# Shaping an antibody against an armadillo repeat protein

Our target is an armadillo repeat-containing protein from Petrosaviidae: MGDNLLQQSISLLHVKDPLFKRMGASRLSRYAIDDERRVRVVEMGGVPGLLNMLETGKDDKTRKEALKALVALSYSGVAAEALHQAGAVPIVNSTPNSSEHAEVEVYRSSLLKRFEELKT

We start from this antibody Fv, numbered sequentially along each chain: VH: EVQLVQSGAEVKKPGESLKISCKGSGYTFRFIWIGWVRQMPGKGLEWMGIIFLLSGNTRYSPSFQGQVTISADKSITTAYLQWSSLKASDTAMYYCARGAWYPYFDYWGQGTLVTVSS VL: DIVMTQTPLSSPVTLGQPASISCRSSQSPDSFLKPPYFSWLQQRPGQPPRLLIYDTSNRASGVPDRFSGSGAGTDFTLKISRVEAEDVGVYYCMQQDFFTSTFGGGTKVEIK

The predicted pose of the binder on its target:
């Protein structure tokens, strides 16, 4: 995956239409399969992009896709540290529950547990 | 406090090699990139390229691609700018600058004056 | 390649009076993609550049509130509400993403 496609995926997080935000987040989730790729996402500004998408998302589907990408990044300790330093804890904590998208609670819990593990 | 400390001024002859450094301190955040900027005497600022310290990945301005080498030693938070063969036209002030979360330079080094003359 | 055009090239200003510096990017806004970050730098005589304004309008730490930035699309402005002697220097606009940076040509502010 070249840097142009990665940059395009991150740029989609900032497009006004939530369909394109979700497309960008979905691509990042599939890209972030190992430590090197997760670090690339961090270096290219993916973390603030995803957190902003989560915080400003107006529907559960959009928040779910942002959380899924954040979980994918969190599998690497370096990327999880980056999420924590970027202020992810309060943003993830404030994400509303969703009865129609049960994954939201699962992703939220996974992230919060990962952040607690960083403290040790 | 965040600081970028550059290596000292250099006086060189055409054809000589040179490597100058930019050492960062005062921060624990590891996702730092360093940019290099040239300022020719009496002229404006010119972006030369960047390096992401953690990965070592670089990007060069087209005007400087193949003219210089940017490198880093992440273990000492230091970036380098290097010429294999200096020209008189390389005489300039060279600044390093850093960025973190967002793509703008939040802190600048003091500059390294490079003088290349016969 | 992107060209950043600053006007004026030189701005002699009476002490205590306002100054306004304009910068125009040659890159057309893409309504689909986020525009690059836009910044203003100050370089006092004999000193390195310093960040003055980031992300169009945010003052960097320690920058007096007489400095303000604004803009949208391709047109950006730096204003100094009341020029002081310490404001003498060259001001550069700058446009960046994570791959490239482009500086304007600079505007010299001096006391007349």
């Amino acid at each position: 995956m070249g840097d142009n496609l990665l940059q395009q995926s991150i740029s989609l997080l900032h497009v006004k239409d939530p369909l394109f935000k979700r497309m960008g987040a979905s691509r990042l989730s599939r890209y972030a399969i190992d430590d090197e790729r997760r670090v690339r996402v961090v270096e290219m500004g993916g973390v603030p992009g995803l957190l902003n998408m989560l915080e400003t998302g107006k529907d559960d589907k959009t928040r779910k896709e942002a959380l899924k990408a954040l979980v994918a990044l969190s599998y690497s300790g370096v990327a999880a540290e980056a999420l924590h330093q970027a202020g992810a804890v309060p943003i993830v904590n404030s994400t509303p529950n969703s009865s129609e998208h049960a994954e939201v609670e699962v992703y939220r819990s996974s992230l919060l547990k990962r952040f607690e593990e960083l403290k040790t | 406090e965040v600081q970028l400390v550059q290596s000292g001024a250099e006086v060189k002859k055409p054809g000589e090699s040179l490597k100058i450094s930019c050492k960062g301190s005062g921060y624990t955040f590891r996702f730092i990139w360093i940019g290099w900027v040239r300022q020719m005497p009496g002229k404006g600022l010119e972006w030369m390229g960047i390096i992401f310290l953690l990965s070592g990945n670089t990007r060069y301005s087209p005007s400087f691609q193949g003219q210089v080498t940017i490198s880093a030693d992440k273990s000492i938070t230091t970036a380098y700018l290097q010429w294999s063969s200096l020209k008189a036209s390389d005489t300039a002030m060279y600044y390093c600058a850093r960025g973190a979360w967002y793509p703008y330079f939040d802190y600048w080094g003091q500059g390294t004056l490079v003088t290349v003359s016969s | 390649d992107i060209v950043m055009t600053q006007t004026p090239l030189s701005s002699p200003v009476t002490l205590g009076q306002p100054a306004s510096i304009s910068c125009r990017s040659s890159q057309s806004p893409d309504s689909f993609l986020k525009p690059p970050y836009f910044s203003w730098l100050q370089q006092r005589p004999g000193q390195p550049p310093r960040l003055l304004i980031y992300d169009t309008s945010n003052r960097a730490s320690g920058v007096p509130d007489r400095f303000s930035g604004s803009g949208a699309g391709t047109d950006f402005t730096l204003k100094i509400s009341r020029v002081e002697a310490e404001d003498v220097g060259v001001y550069y606009c700058m446009q960046q993403d994570f791959f490239t940076s482009t500086f304007g040509g600079g505007t010299k502010v001096e006391i007349k």

Every structure here is computed, and every verdict on binding comes from a prediction about the interface, not a measurement.

## Light-chain CDR1 and heavy-chain CDR2

We begin with light-chain L33→D in CDR1, where the leucine rests against the target's S11. Predicted binding is weaker, so the starting design remains our best so far, the incumbent. The variant cannot be placed reliably on the target, and we can only suspect that a charge is costly here.

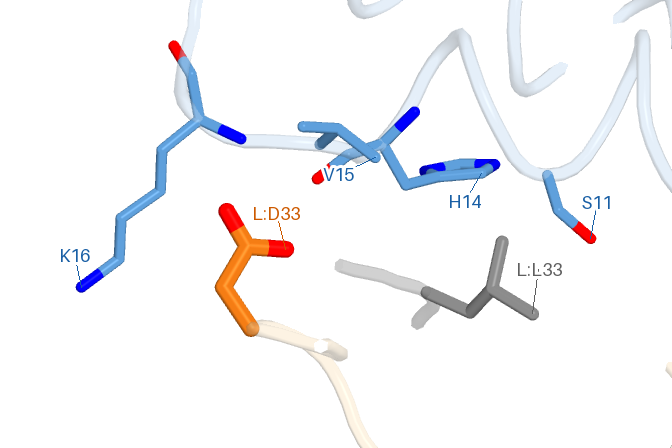
Light-chain L33→D, overlaid on the earlier pose, with the old side chain gray, the new one orange and target S11, H14, V15 and K16 blue. These views use one predicted model apiece and draw its polar contacts as dashes; a bond that most other predictions lack is treated as absent in the text.

Round two takes us to heavy-chain CDR2 for N57→R. The asparagine only grazes the target's R40 and E43. The mutation is predicted to be beneficial, and we carry it forward. Arginine forms salt bridges with target E36 and E43 and lies against R40, while heavy-chain L54 loosens from target V39. Reaching the glutamates probably outweighs having a like charge nearby.

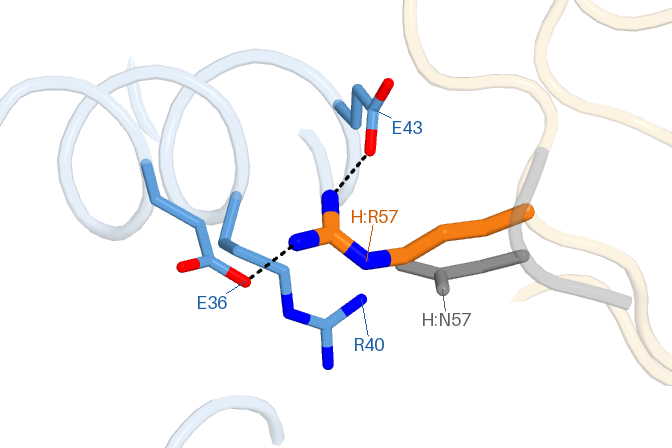
Heavy-chain N57→R beside target E36, R40 and E43.

In the same loop comes heavy-chain F52→R, replacing a ring that leans on the target's E43. The predicted effect is negative, so phenylalanine stays. Arginine still lies against E43 and even hydrogen-bonds to its backbone, so the contacts offer no clear explanation. Perhaps a rigid, uncharged ring fits better.

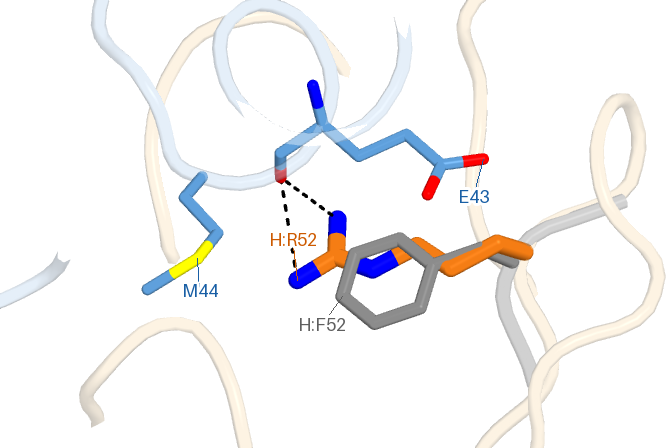
Heavy-chain F52→R with target E43 and M44.

Next, heavy-chain R59→N changes a CDR2 arginine that now just brushes the target's D3. This is predicted to be neutral, and the incumbent stands. Asparagine makes no lasting contact with the target, which suggests that the arginine contributes little at this stage.

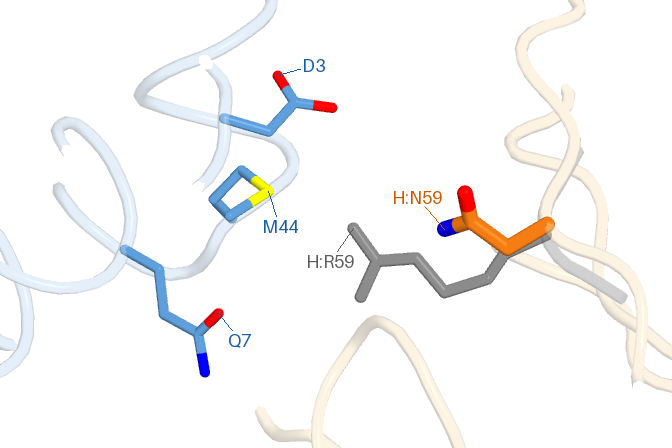
Heavy-chain R59→N with target D3, Q7 and M44.

## Light-chain CDR3 and the heavy-chain loops around target E43 and M44

Round five is light-chain F98→T in CDR3, where the ring sits on the target's M44. Predicted binding weakens, and we leave the mutation behind. Threonine touches M44 and adds a hydrogen bond to target Q7, but that polar bond apparently cannot replace a broad aromatic face against methionine.

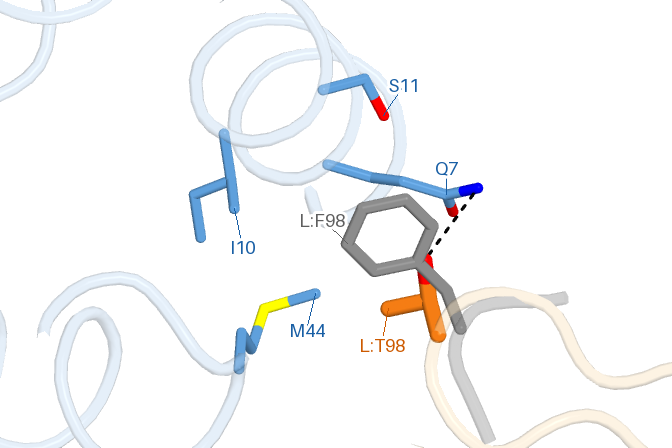
Light-chain F98→T among target Q7, I10, S11 and M44.

Back in heavy-chain CDR2, L54→K replaces a leucine in light contact with the target's V39, E43 and V78. The mutation is predicted to be strongly deleterious and is dropped. We have no trustworthy structure to inspect. One possibility is that the valines make this spot too oily for a charge, despite the nearby glutamate.

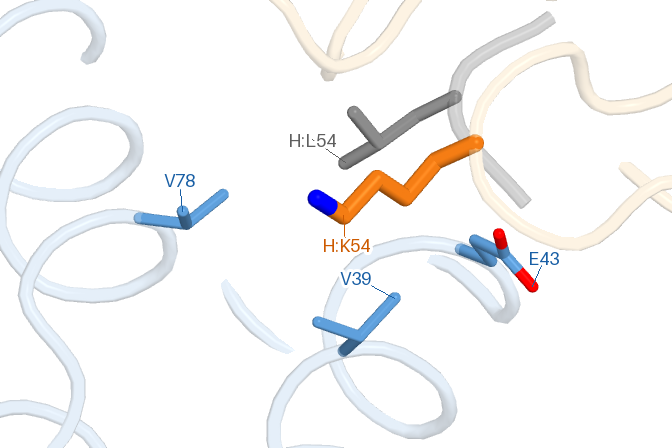
Heavy-chain L54→K with target V39, E43 and V78.

Now consider light-chain F98→Q, which swaps the ring on the target's M44 for a flexible amide. The predicted effect is negative, and the incumbent holds. Glutamine gives up the M44 packing and only skims target Q7. Other contacts form elsewhere, but heavy-chain S55 loses its backbone hydrogen bond to target E43. The missing ring is again a likely cause.

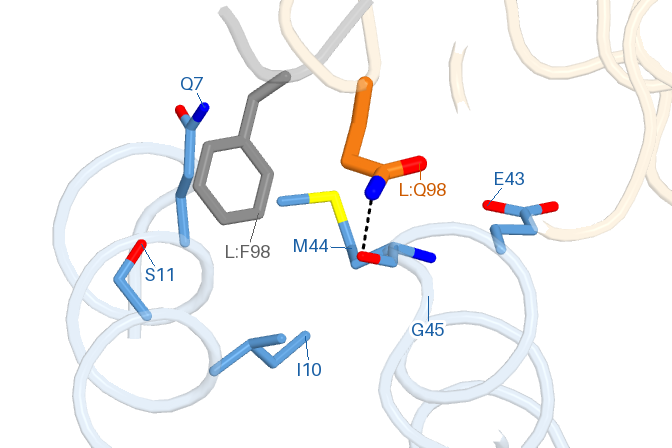
Light-chain F98→Q near target Q7, E43, M44 and G45.

Round eight, heavy-chain R30→K, alters a CDR1 residue that forms a salt bridge with the target's E81. Predicted binding is essentially unchanged, so we keep arginine. Lysine preserves the bridge and lies against E81, suggesting that either positive side chain will serve.

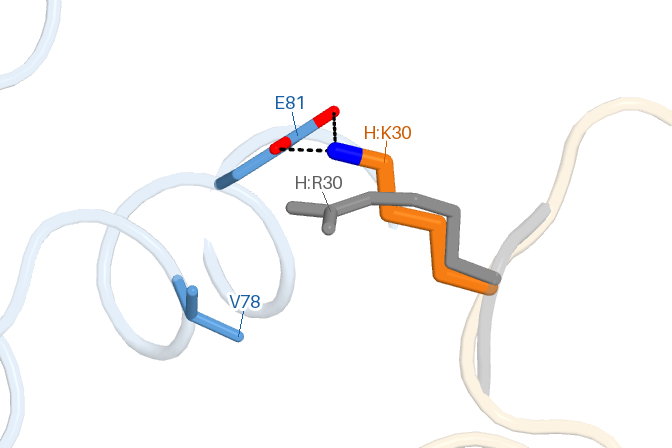
Heavy-chain R30→K beside target V78 and E81.

With light-chain F98→P, the aromatic group on the target's M44 gives way to a small ring that constrains the backbone. This is predicted to be deleterious, and we discard it. Proline settles against target Q7 instead of M44, so being nonpolar does not seem to be enough.

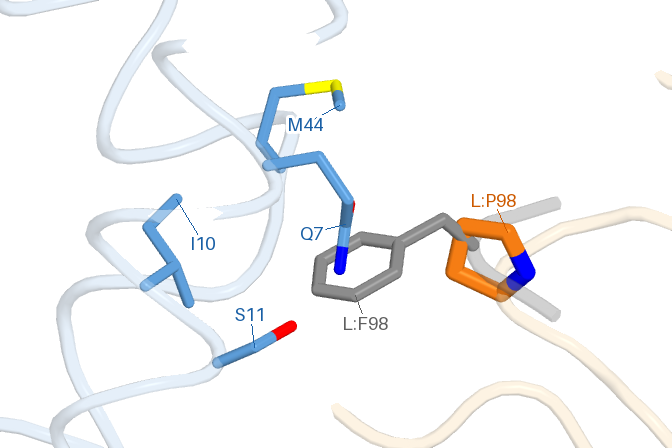
Light-chain F98→P among target Q7, I10, S11 and M44.

Round ten brings heavy-chain S55→Y. This CDR2 serine hydrogen-bonds to the target's E43 through both backbone and side chain. Predicted binding is much weaker, and serine stays. Tyrosine rests on target V39 with both bonds gone, while heavy-chain W101 trades target V47 for Q85. A small hydroxyl side chain probably lets the loop cradle the glutamate as a bulky one cannot.

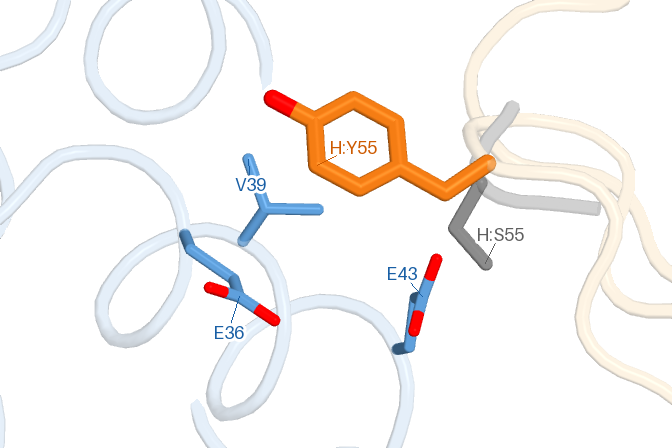
Heavy-chain S55→Y with target E36, V39 and E43.

## Heavy-chain CDR1

We turn to heavy-chain F29→N, where the ring makes only glancing contact with the target's Q85. The predicted effect is neutral, leaving the incumbent in place. Asparagine touches Q85 just as faintly, as we might expect of a position at the rim.

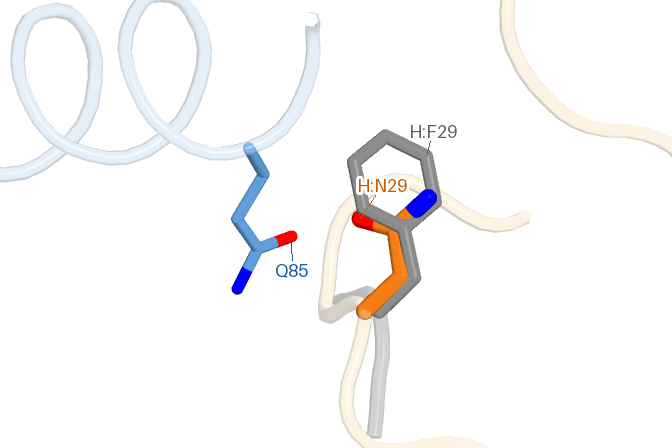
Heavy-chain F29→N beside target Q85.

Two residues along, heavy-chain F31→L changes a ring nestled against the target's V42, V78 and A82. Here predicted binding is weaker, so we retain phenylalanine. Leucine reaches the valines but not A82, and contacts shift elsewhere, including loss of the backbone bond from heavy-chain S55 to target E43. The smaller side chain may underfill this hydrophobic patch.

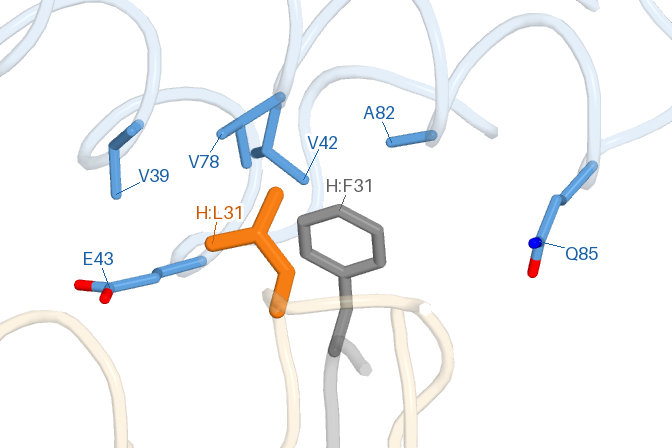
Heavy-chain F31→L with target residues including V42, V78 and A82.

## The CDR3 loops and neighboring heavy-chain CDR1

Round thirteen is light-chain F99→L, at another CDR3 ring lying on the target's M44. Predicted binding is stronger, and this becomes the incumbent. Leucine keeps M44 and also meets target D3, N4 and Q7, while the backbone of light-chain F98 gains a hydrogen bond to Q7. Less bulk plausibly lets the loop sit more snugly.

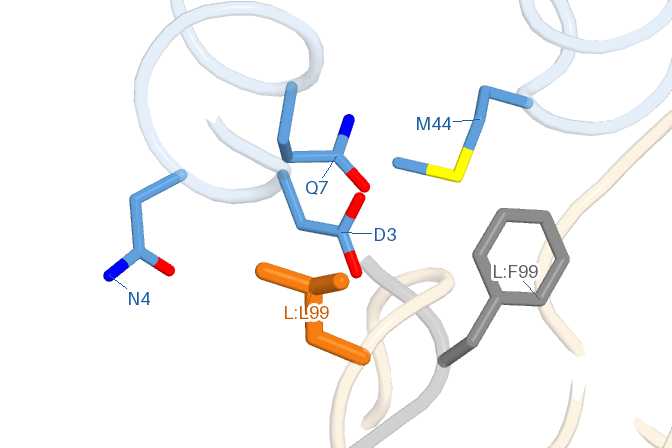
Light-chain F99→L, with the earlier binder overlaid on the new pose, beside target D3, N4, Q7 and M44.

Next door, light-chain F98→L makes the same exchange. This phenylalanine now covers the target's M44 and G45, besides its backbone bond to Q7. The predicted effect is strongly negative, and the ring stays. Leucine holds M44 but loses both G45 and the bond. Taken together, the replacements at this position suggest that the flat aromatic shape matters.

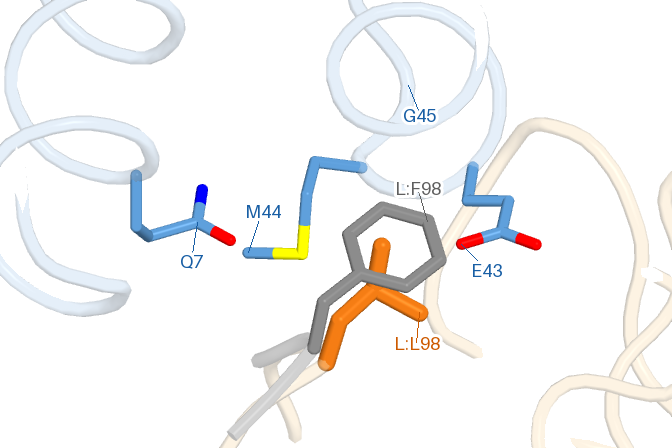
Light-chain F98→L near target Q7, E43, M44 and G45.

In heavy-chain CDR3, W101→F replaces a tryptophan spanning the target's V47, P48, A82 and A86. The mutation is predicted to be deleterious and is set aside. Phenylalanine contacts A82, Q85 and A86 but lets go of V47 and P48. It probably takes the larger ring system to bridge these two helical stretches.

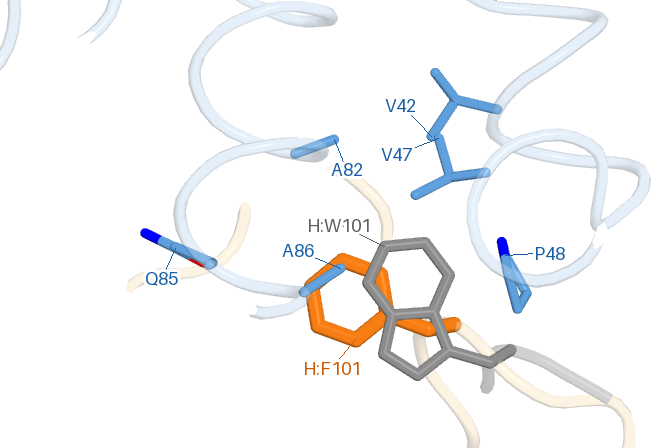
Heavy-chain W101→F among target V47, P48, A82, Q85 and A86.

Round sixteen, heavy-chain W33→R, changes a CDR1 tryptophan that has no persistent contact with the target. The predicted effect is positive, and the mutation joins the incumbent. Arginine itself only grazes target E43, but heavy-chain F31 gains target V39 and E43, and heavy-chain W101 gains Q85. The benefit may come from neighbors settling or from attraction to the glutamate; the contacts leave that open.

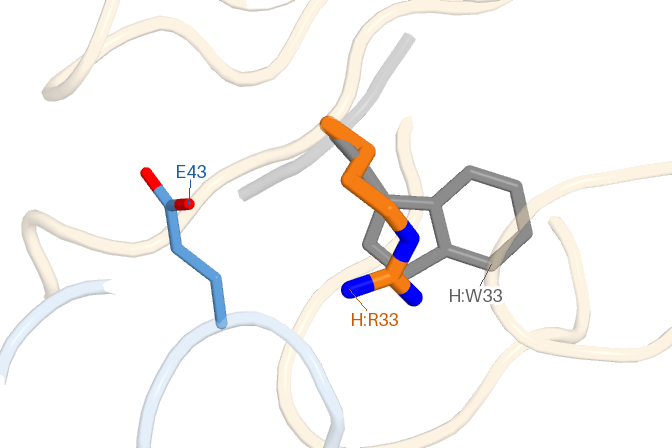
Heavy-chain W33→R beside target E43.

In the same loop, heavy-chain T28→S trims a threonine that lightly touches the target's Q85. Predicted binding stays about the same, and we keep threonine. Serine brushes Q85 too, so the methyl group seems to matter little.

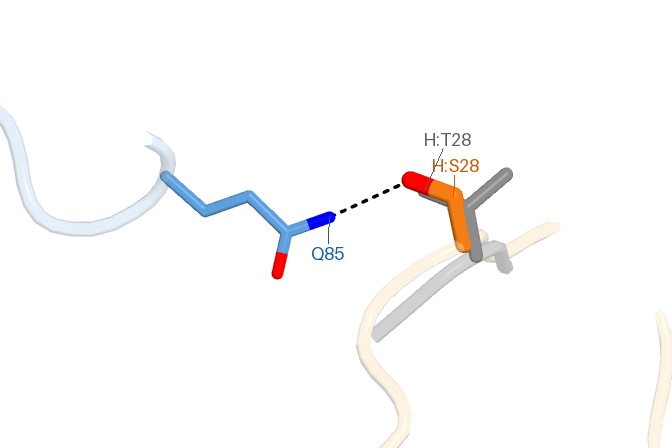
Heavy-chain T28→S beside target Q85.

## The whole interface

The best design carries heavy-chain N57→R, light-chain F99→L and heavy-chain W33→R. Its interface is modelled with confidence, and its predicted binding is far stronger than that of the starting design.

Here is its sequence: VH: EVQLVQSGAEVKKPGESLKISCKGSGYTFRFIRIGWVRQMPGKGLEWMGIIFLLSGRTRYSPSFQGQVTISADKSITTAYLQWSSLKASDTAMYYCARGAWYPYFDYWGQGTLVTVSS VL: DIVMTQTPLSSPVTLGQPASISCRSSQSPDSFLKPPYFSWLQQRPGQPPRLLIYDTSNRASGVPDRFSGSGAGTDFTLKISRVEAEDVGVYYCMQQDFLTSTFGGGTKVEIK

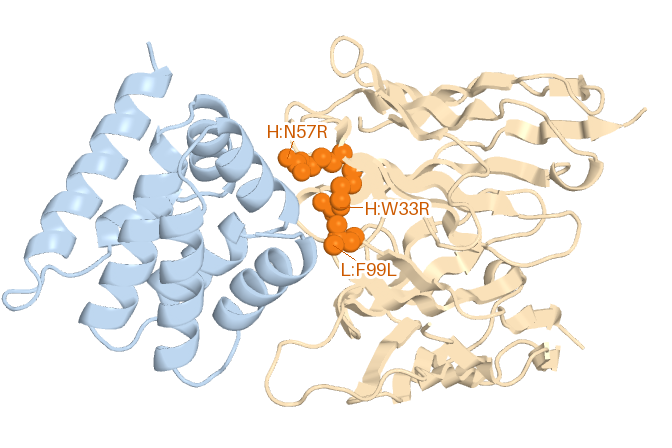
The final complex, with the target pale blue, the binder pale orange and side chains that differ from the start as orange spheres.

So what does this target want? The predictions favor large aromatics on its hydrophobic patches: heavy-chain F31 on target V42, V78 and A82, heavy-chain W101 reaching from V47 and P48 to A86, and light-chain F98 over M44 and G45. At light-chain position 99, however, they prefer leucine to phenylalanine.

Around the target's E43, they favor the ring of heavy-chain F52, the small hydrogen-bonding heavy-chain S55 and an arginine at heavy-chain position 33, with heavy-chain R57 bridging to target E36. Either arginine or lysine at heavy-chain position 30 can pair with target E81, and heavy-chain positions 28, 29 and 59 tolerate the substitutions tried.

The predictions argue against shrinking the key aromatics, putting bulk at heavy-chain S55, or placing lysine at heavy-chain L54 or aspartate at light-chain L33. Added charge is favored where it replaces a residue with little target contact, but not at every such site, and nearby nonpolar residues on the target are a reason for caution.